The target is a YcaO domain-containing protein from Streptomycetaceae.

Target sequence: MTIDAYLGTIDRLRRREFPAVPGRSAMVESGPGFHIAGLRIGQELGDADPAEVAEAAEEFEAELTALATALSLRWGEPRTIDLAGPLERTARGLPVRPPLDTLCGYVPWMHGWRVPGRWIGVGVGQGGPGLPFQLLAAVGEAG

Starting nanobody, numbered sequentially: QVQLQESGGGLVQPGGSLRLSCAASGTDISLNFMGWYRQAPGKERELVASISPGGRTIYAESVEGRFTISRDNVKNTLYLQMNSLKPEDTAMYYCRDAFSTSWGQGTQVTVSS

Predicted structure:
């Protein structure tokens, strides 16, 4: 059910031109050289105990695993996109290329693939303690 | 204030083992994406292993099968068990909440014959 929908969203964004000006719809943020999609947003975890947080994280991580497996059948083994470097750079006021500047605030790392002209990333993130987990996809310009 | 303290590094022969520890205070590591990172001289820091709040783990390809990340939520401590160590594993090792913007002192691992 949901994996096919996620694949469809990623495939549509992979083909969609990047806009010249940043813009946002309900679940997609786009701009020059990128698209970011919120594939799924979880429930708020404000007063959740550790077991409830772990259960919520497991659900999103299982979906990430299934999605990454399906994408790997298409594009081969992913590389890990580590976002600690981009996050450190933003903390120092140094420039970070979009969409990494946005992603590093939400996602610790992503599975990444290169496709003709673009890269694709998927990951599970959280915007802060007590906030919902999110399953995210990103598309950017290759090199 | 969150404090993370790495320990357990040292000098070891190729093929040897070490267990790194990261004692945490001021935060509950079971609620966070936690990771071990390393930096060799002249290189950028790289992710070695990560563990999510749900307990899922990932590893850098260069260490998969040899290293194991784990945590003890009662002691609020993160671990990295390093087996079959190679000279290429020589680096300063850091533990970190994935969204922290600063790095601690780390613990040195040196693998040489």
């Amino acid at each position: 059910m949901t994996i096919d929908a996620y694949l469809g969203t990623i495939d549509r964004l992979r083909r969609r031109e990047f806009p010249a000006v940043p813009g946002r719809s309900a679940m997609v943020e786009s701009g020059p050289g990128f698209h970011i999609a919120g594939l799924r947003i979880g429930q708020e975890l404000g007063d959740a105990d550790p077991a409830e947080v772990a259960e919520a994280a497991e659900e999103f991580e299982a979906e990430l695993t299934a999605l990454a497996t399906a994408l790997s059948l298409r594009w081969g083994e992913p590389r890990t996109i580590d976002l600690a470097g981009p996050l450190e750079r933003t903390a120092r006021g140094l420039p970070v290329r979009p969409p990494l500047d946005t992603l590093c605030g939400y996602v610790p790392w992503m599975h990444g693939w290169r496709v003709p002209g673009r890269w694709i990333g998927v990951g599970v993130g959280q915007g802060g303690p007590g906030l919902p987990f999110q399953l995210l996809a990103a598309v950017g310009e290759a090199g | 204030q969150v404090q993370l303290q790495e320990s357990g590094g040292g000098l070891v022969q190729p093929g040897g083992s070490l267990r790194l520890s990261c004692a945490a205070s001021g935060t509950d590591i079971s609620l966070n994406f936690m990771g071990w990172y390393r930096q060799a001289p002249g290189k950028e820091r790289e992710l070695v292993a990560s563990i999510s709040p749900g307990g899922r783990t990932i590893y850098a390809e260069s260490v998969e099968g040899r290293f194991t990340i784990s945590r003890d939520n009662v002691k609020n401590t993160l671990y990295l068990q390093m087996n079959s160590l190679k000279p290429e594993d020589t680096a300063m090792y850091y533990c970190r909440d994935a969204f922290s913007t600063s790095w601690g002192q780390g613990t040195q691992v040196t693998v040489s014959s």

None of these binders was made or tested; structures and outcomes alike are predictions.

Round 1 paired P53T with F99Y, and predicted affinity fell sharply. The binder's Pro53 had rested against the target's Ala57 and Phe133, and its Phe99 against the target's Leu87, Tyr106, Val107 and Pro108. Both swaps added hydroxyls at largely nonpolar contacts, a plausible cost, but the variant could not be placed reliably. The starting design remained the incumbent, the best so far and the base for the next round.

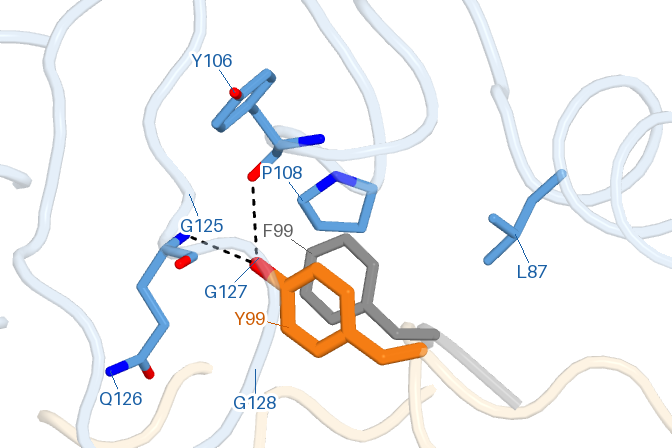
F99Y near target Leu87, Tyr106 and Pro108, with the old side chain gray, the new one orange and target residues blue. Each close-up shows one of several predicted models, with close polar atoms joined by dashes; the text follows the consensus of the predictions, so the two can differ.

Predicted binding after F33L and F99I, in round 2, was far worse than the incumbent's. The binder's Phe33 had lain against target Pro108 and Phe133, sharing Pro108 with Phe99. Removing both rings may have left that surface poorly covered, though no dependable model emerged to confirm it.

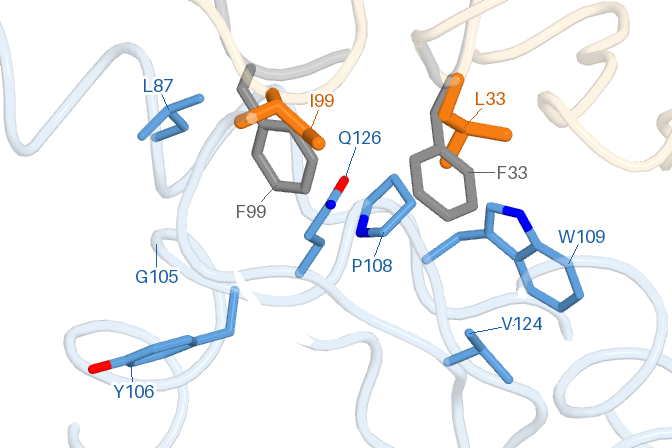
F33L and F99I, overlaid on the earlier pose, near target Tyr106, Pro108 and Val124.

When round 3 introduced S30V and G54Y, modelled binding declined. The binder's Ser30 had only grazed target Pro50, while its Gly54 skimmed Ala54, Ala57 and Glu58 on a target helix. A tyrosine might crowd that close approach, but the variant's position was uncertain.

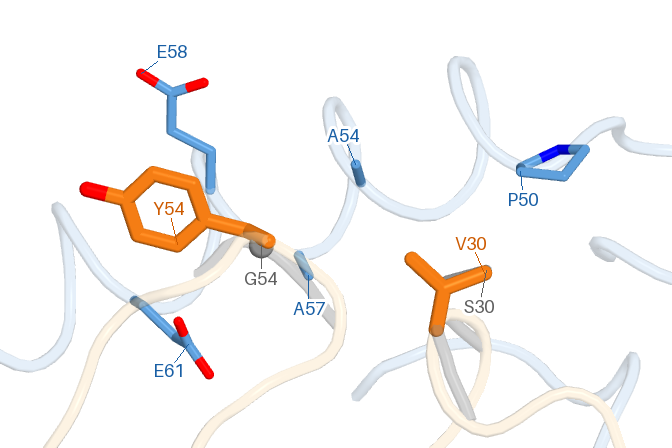
S30V and G54Y beside target Pro50, Ala54, Ala57 and Glu58.

Round 4 assessed S52K with P53R, and binding was predicted to be far weaker. The binder's Ser52 had hydrogen-bonded to target Glu61. Positive charges might seem attractive near a glutamate, yet no convincing complex resulted, perhaps because the long side chains did not fit where compact ones had.

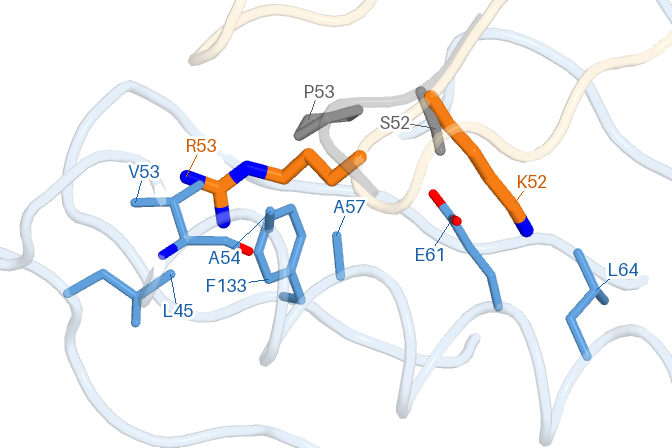
S52K and P53R, overlaid on the earlier pose, near target Ala57, Glu61 and Phe133.

For the F33Q and S100K variant of round 5, computed affinity dropped steeply. The binder's Ser100 had merely brushed target Leu87, so trading its Phe33 ring for a polar amide seemed the likelier cause. With paired swaps and no trustworthy structure, that remained a guess.

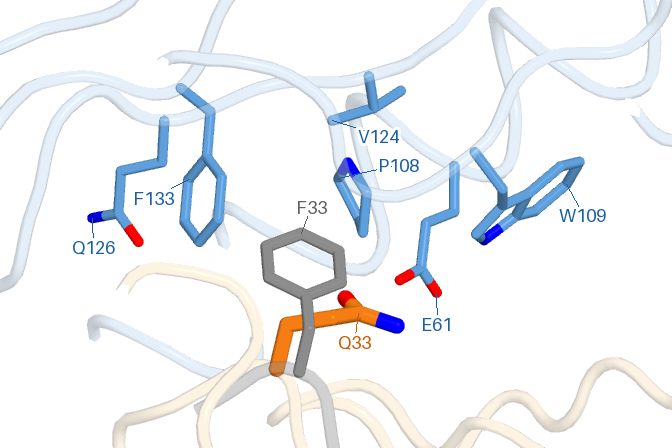
F33Q among target Pro108, Val124 and Phe133.

Predicted binding after round 6's L31T and F99L was better than the incumbent's. The binder's Thr31 kept leucine's contacts with target Pro50 and Val53. Its Leu99 still met target Tyr106, Val107 and Pro108 but gave up Leu87, and the hydrogen bond from binder Trp103 to target Glu88 disappeared. These contacts did not explain the gain, and neither swap could be credited alone. Both were carried forward.

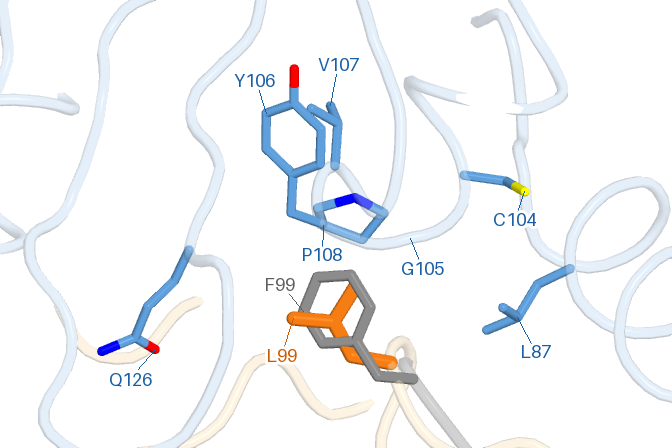
F99L beside target Leu87, Tyr106, Val107 and Pro108.

When S50D and I58P entered the new incumbent in round 7, expected binding declined greatly. The binder's Ile58 had leaned on target Trp109, which its Ser50 only just reached. The variant had no reliable placement; a charge beside the indole, or a backbone distorted by proline, could have been responsible.

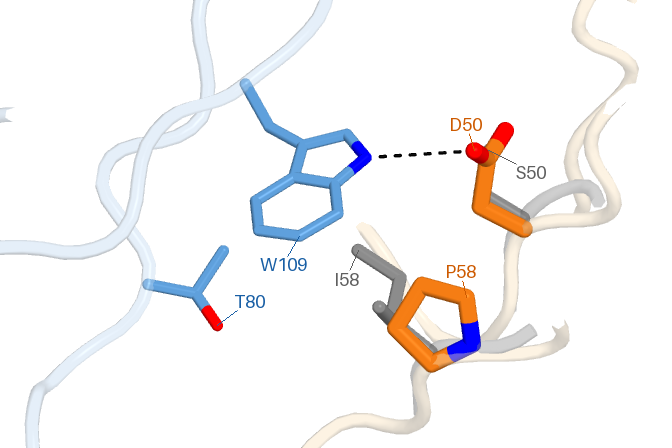
S50D and I58P near target Thr80 and Trp109.

Round 8 examined P53H alone, and its predicted binding was far weaker. The model no longer settled on a clear arrangement. This isolated swap suggested that the binder's small, rigid proline suited target Ala57 and Phe133, or held its own loop in shape, better than a bulkier, more polar histidine.

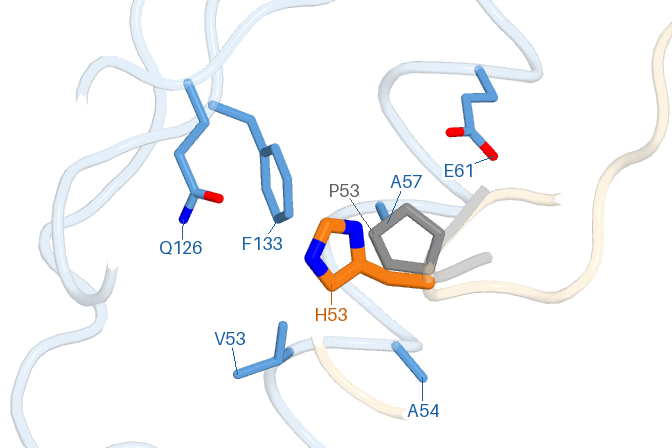
P53H near target Ala57, Glu61 and Phe133.

For round 9's G54I and R56G variant, modelled affinity fell a long way. In the incumbent, the backbone of Gly54 hydrogen-bonded to target Glu61. The binder's Arg56 lay along that glutamate, formed a salt bridge with target Glu58 and hydrogen-bonded to target Thr65. The new geometry was unresolved, but adding a branched side chain while deleting arginine's probably upset this network.

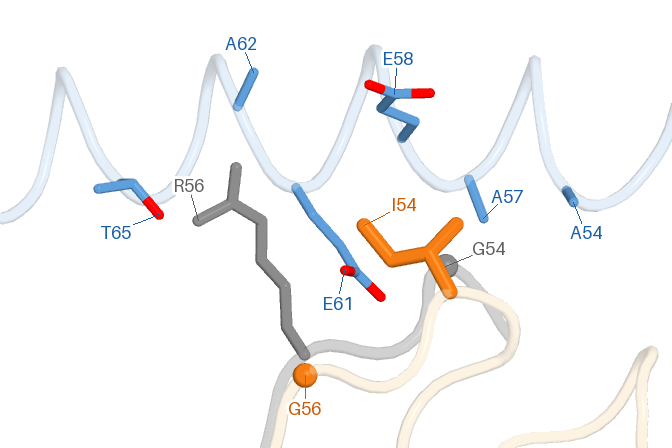
G54I and R56G beside target Glu58, Glu61 and Thr65.

Computed binding after D28E and P53R, in round 10, was much worse than the incumbent's. The binder's Asp28 had scarcely reached target Pro50, and glutamate preserved its charge. Suspicion therefore fell on replacing the proline, although no credible complex was available to check.

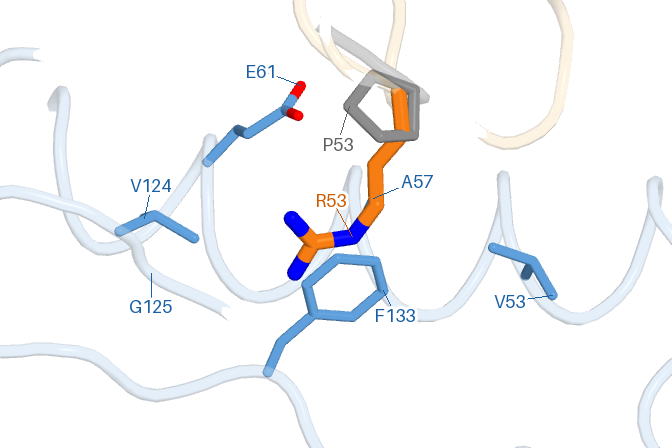
P53R, overlaid on the earlier pose, near target Ala57, Glu61 and Phe133.

When round 11 introduced G54Y by itself, predicted binding deteriorated sharply. The tyrosine spread across target Ala54, Ala57, Glu58 and Glu61. Elsewhere, binder Leu47 gained a backbone hydrogen bond to target Asp82, and binder Ala98 settled against target Pro108. However, glycine's backbone hydrogen bond to Glu61 was gone. That bond, or the loop shape glycine allowed, apparently mattered more than the added contact.

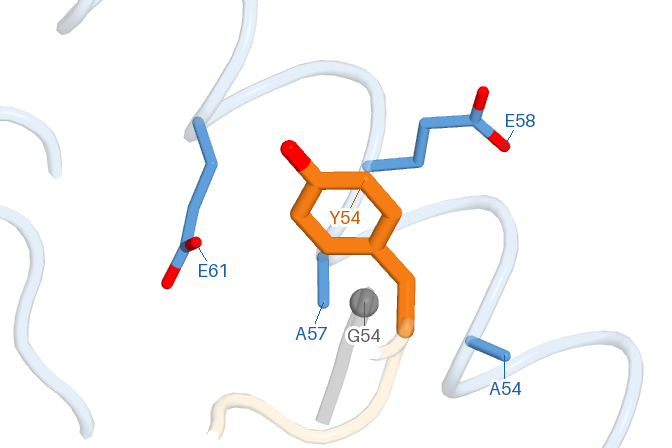
G54Y against target Ala54, Ala57, Glu58 and Glu61.

Round 12 assessed S52T with P53R, and modelled binding was far weaker. Threonine retained a hydroxyl that could in principle reach target Glu61, yet the binder's placement was again doubtful. Every variant lacking the binder's Pro53 had fared badly, whatever accompanied the change.

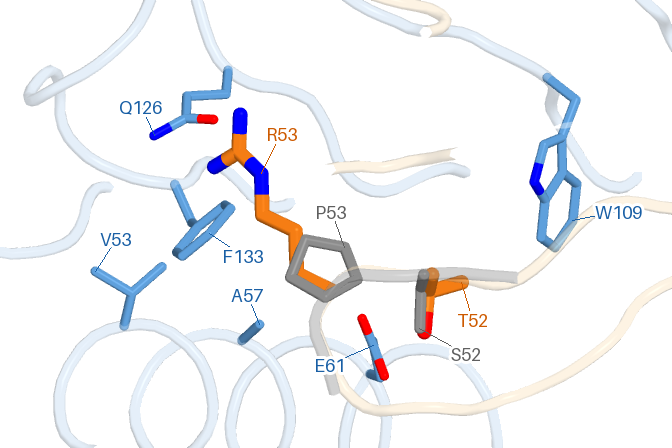
S52T and P53R, overlaid on the earlier pose, near target Ala57, Glu61 and Phe133.

For the S30H and R96K variant of round 13, predicted affinity declined. The binder's His30 engaged target Pro50 more fully than serine had, its Lys96 kept arginine's contact with target Ala84, and its Tyr37 gained a hydrogen bond to target Asp82. Nothing in those contacts accounted for the loss.

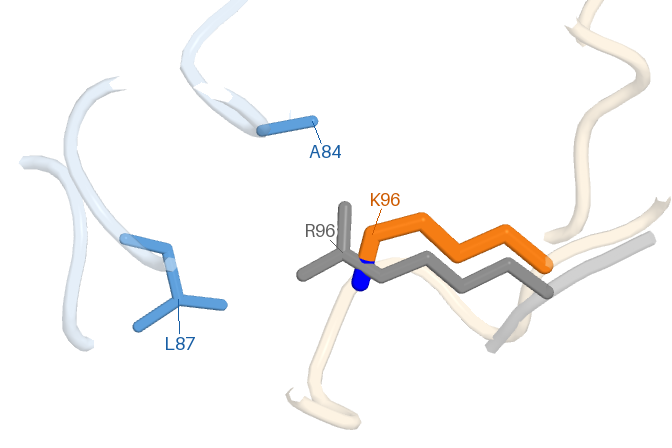
R96K near target Ala84 and Leu87.

Expected binding after round 14's A98Q and T101V was far better than the incumbent's. The binder's Gln98 pressed against target Pro108, which alanine had only skimmed. Its Val101 kept threonine's contacts with target Leu87 and Ala91, offering those nonpolar residues a methyl in place of a hydroxyl. Either change could have helped. Meanwhile, binder Phe33 picked up target Val124, binder Ser50 hydrogen-bonded to target Trp109, and binder Ser52 lost its hydrogen bond to target Glu61 while staying in contact. Both swaps were kept.

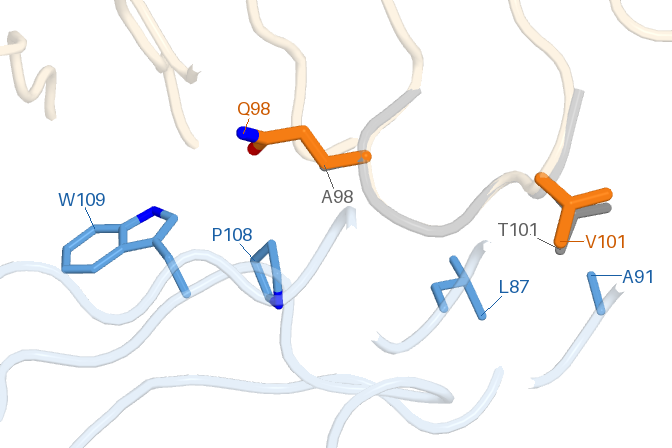
A98Q and T101V beside target Leu87, Ala91 and Pro108.

When R56L was introduced into that incumbent in round 15, predicted binding improved. Leucine gave up arginine's hydrogen bond to target Thr65 but kept both the backbone hydrogen bond and the packing with target Glu61. It also reached target Trp109, whose broad ring plausibly suited a nonpolar neighbor. Binder Gly55 added a backbone hydrogen bond to Glu61, while binder Pro53 and Val101 lost touch with target Ala57 and Ala91, respectively. The swap was retained.

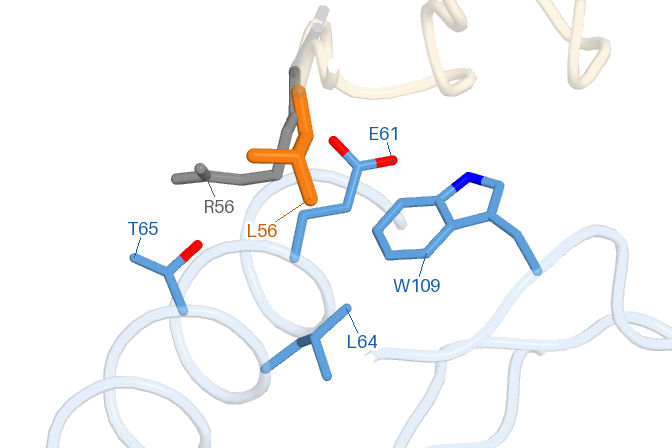
R56L among target Glu61, Leu64, Thr65 and Trp109.

The best design overall carried L31T, R56L, A98Q, F99L and T101V. It was predicted to bind far better than the starting nanobody, with a confidently modelled interface.

Final sequence: QVQLQESGGGLVQPGGSLRLSCAASGTDISTNFMGWYRQAPGKERELVASISPGGLTIYAESVEGRFTISRDNVKNTLYLQMNSLKPEDTAMYYCRDQLSVSWGQGTQVTVSS

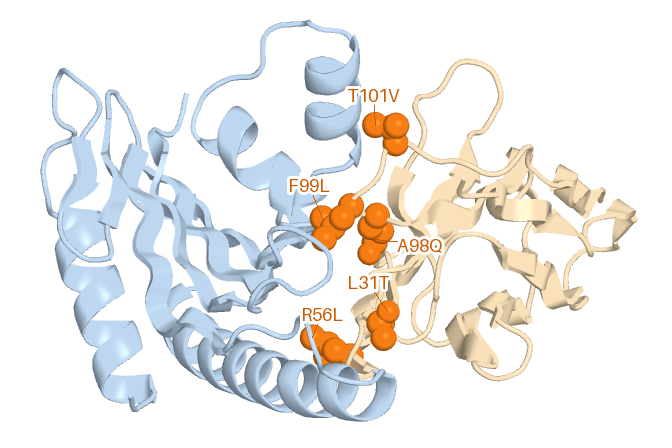
The final complex, with the target pale blue, the binder pale orange and side chains that differ from the start as orange spheres.

The predictions favored largely nonpolar cover for the target's surface around Pro108, supplied by binder Phe33 and Leu99 with Gln98 alongside. Binder Val101 met target Leu87, and Thr31 met target Pro50 and Val53, though all these positions were changed only in pairs. Target Trp109 was best served by aliphatic side chains at binder positions 56 and 58 and a small hydrogen-bonding serine at 50. Binder Arg45 and Trp103, never varied, held target Glu88 through a salt bridge and a restored hydrogen bond.

Against the target helix bearing Glu61, the predictions favored a compact binder loop: serine at 52, proline at 53 and glycine at 54, with the backbone of residues 54 to 56 hydrogen-bonding to that glutamate. They argued against bulky replacements at 53 or 54 and, less directly, against losing the ring at 33 or combining a charge at 50 with proline at 58.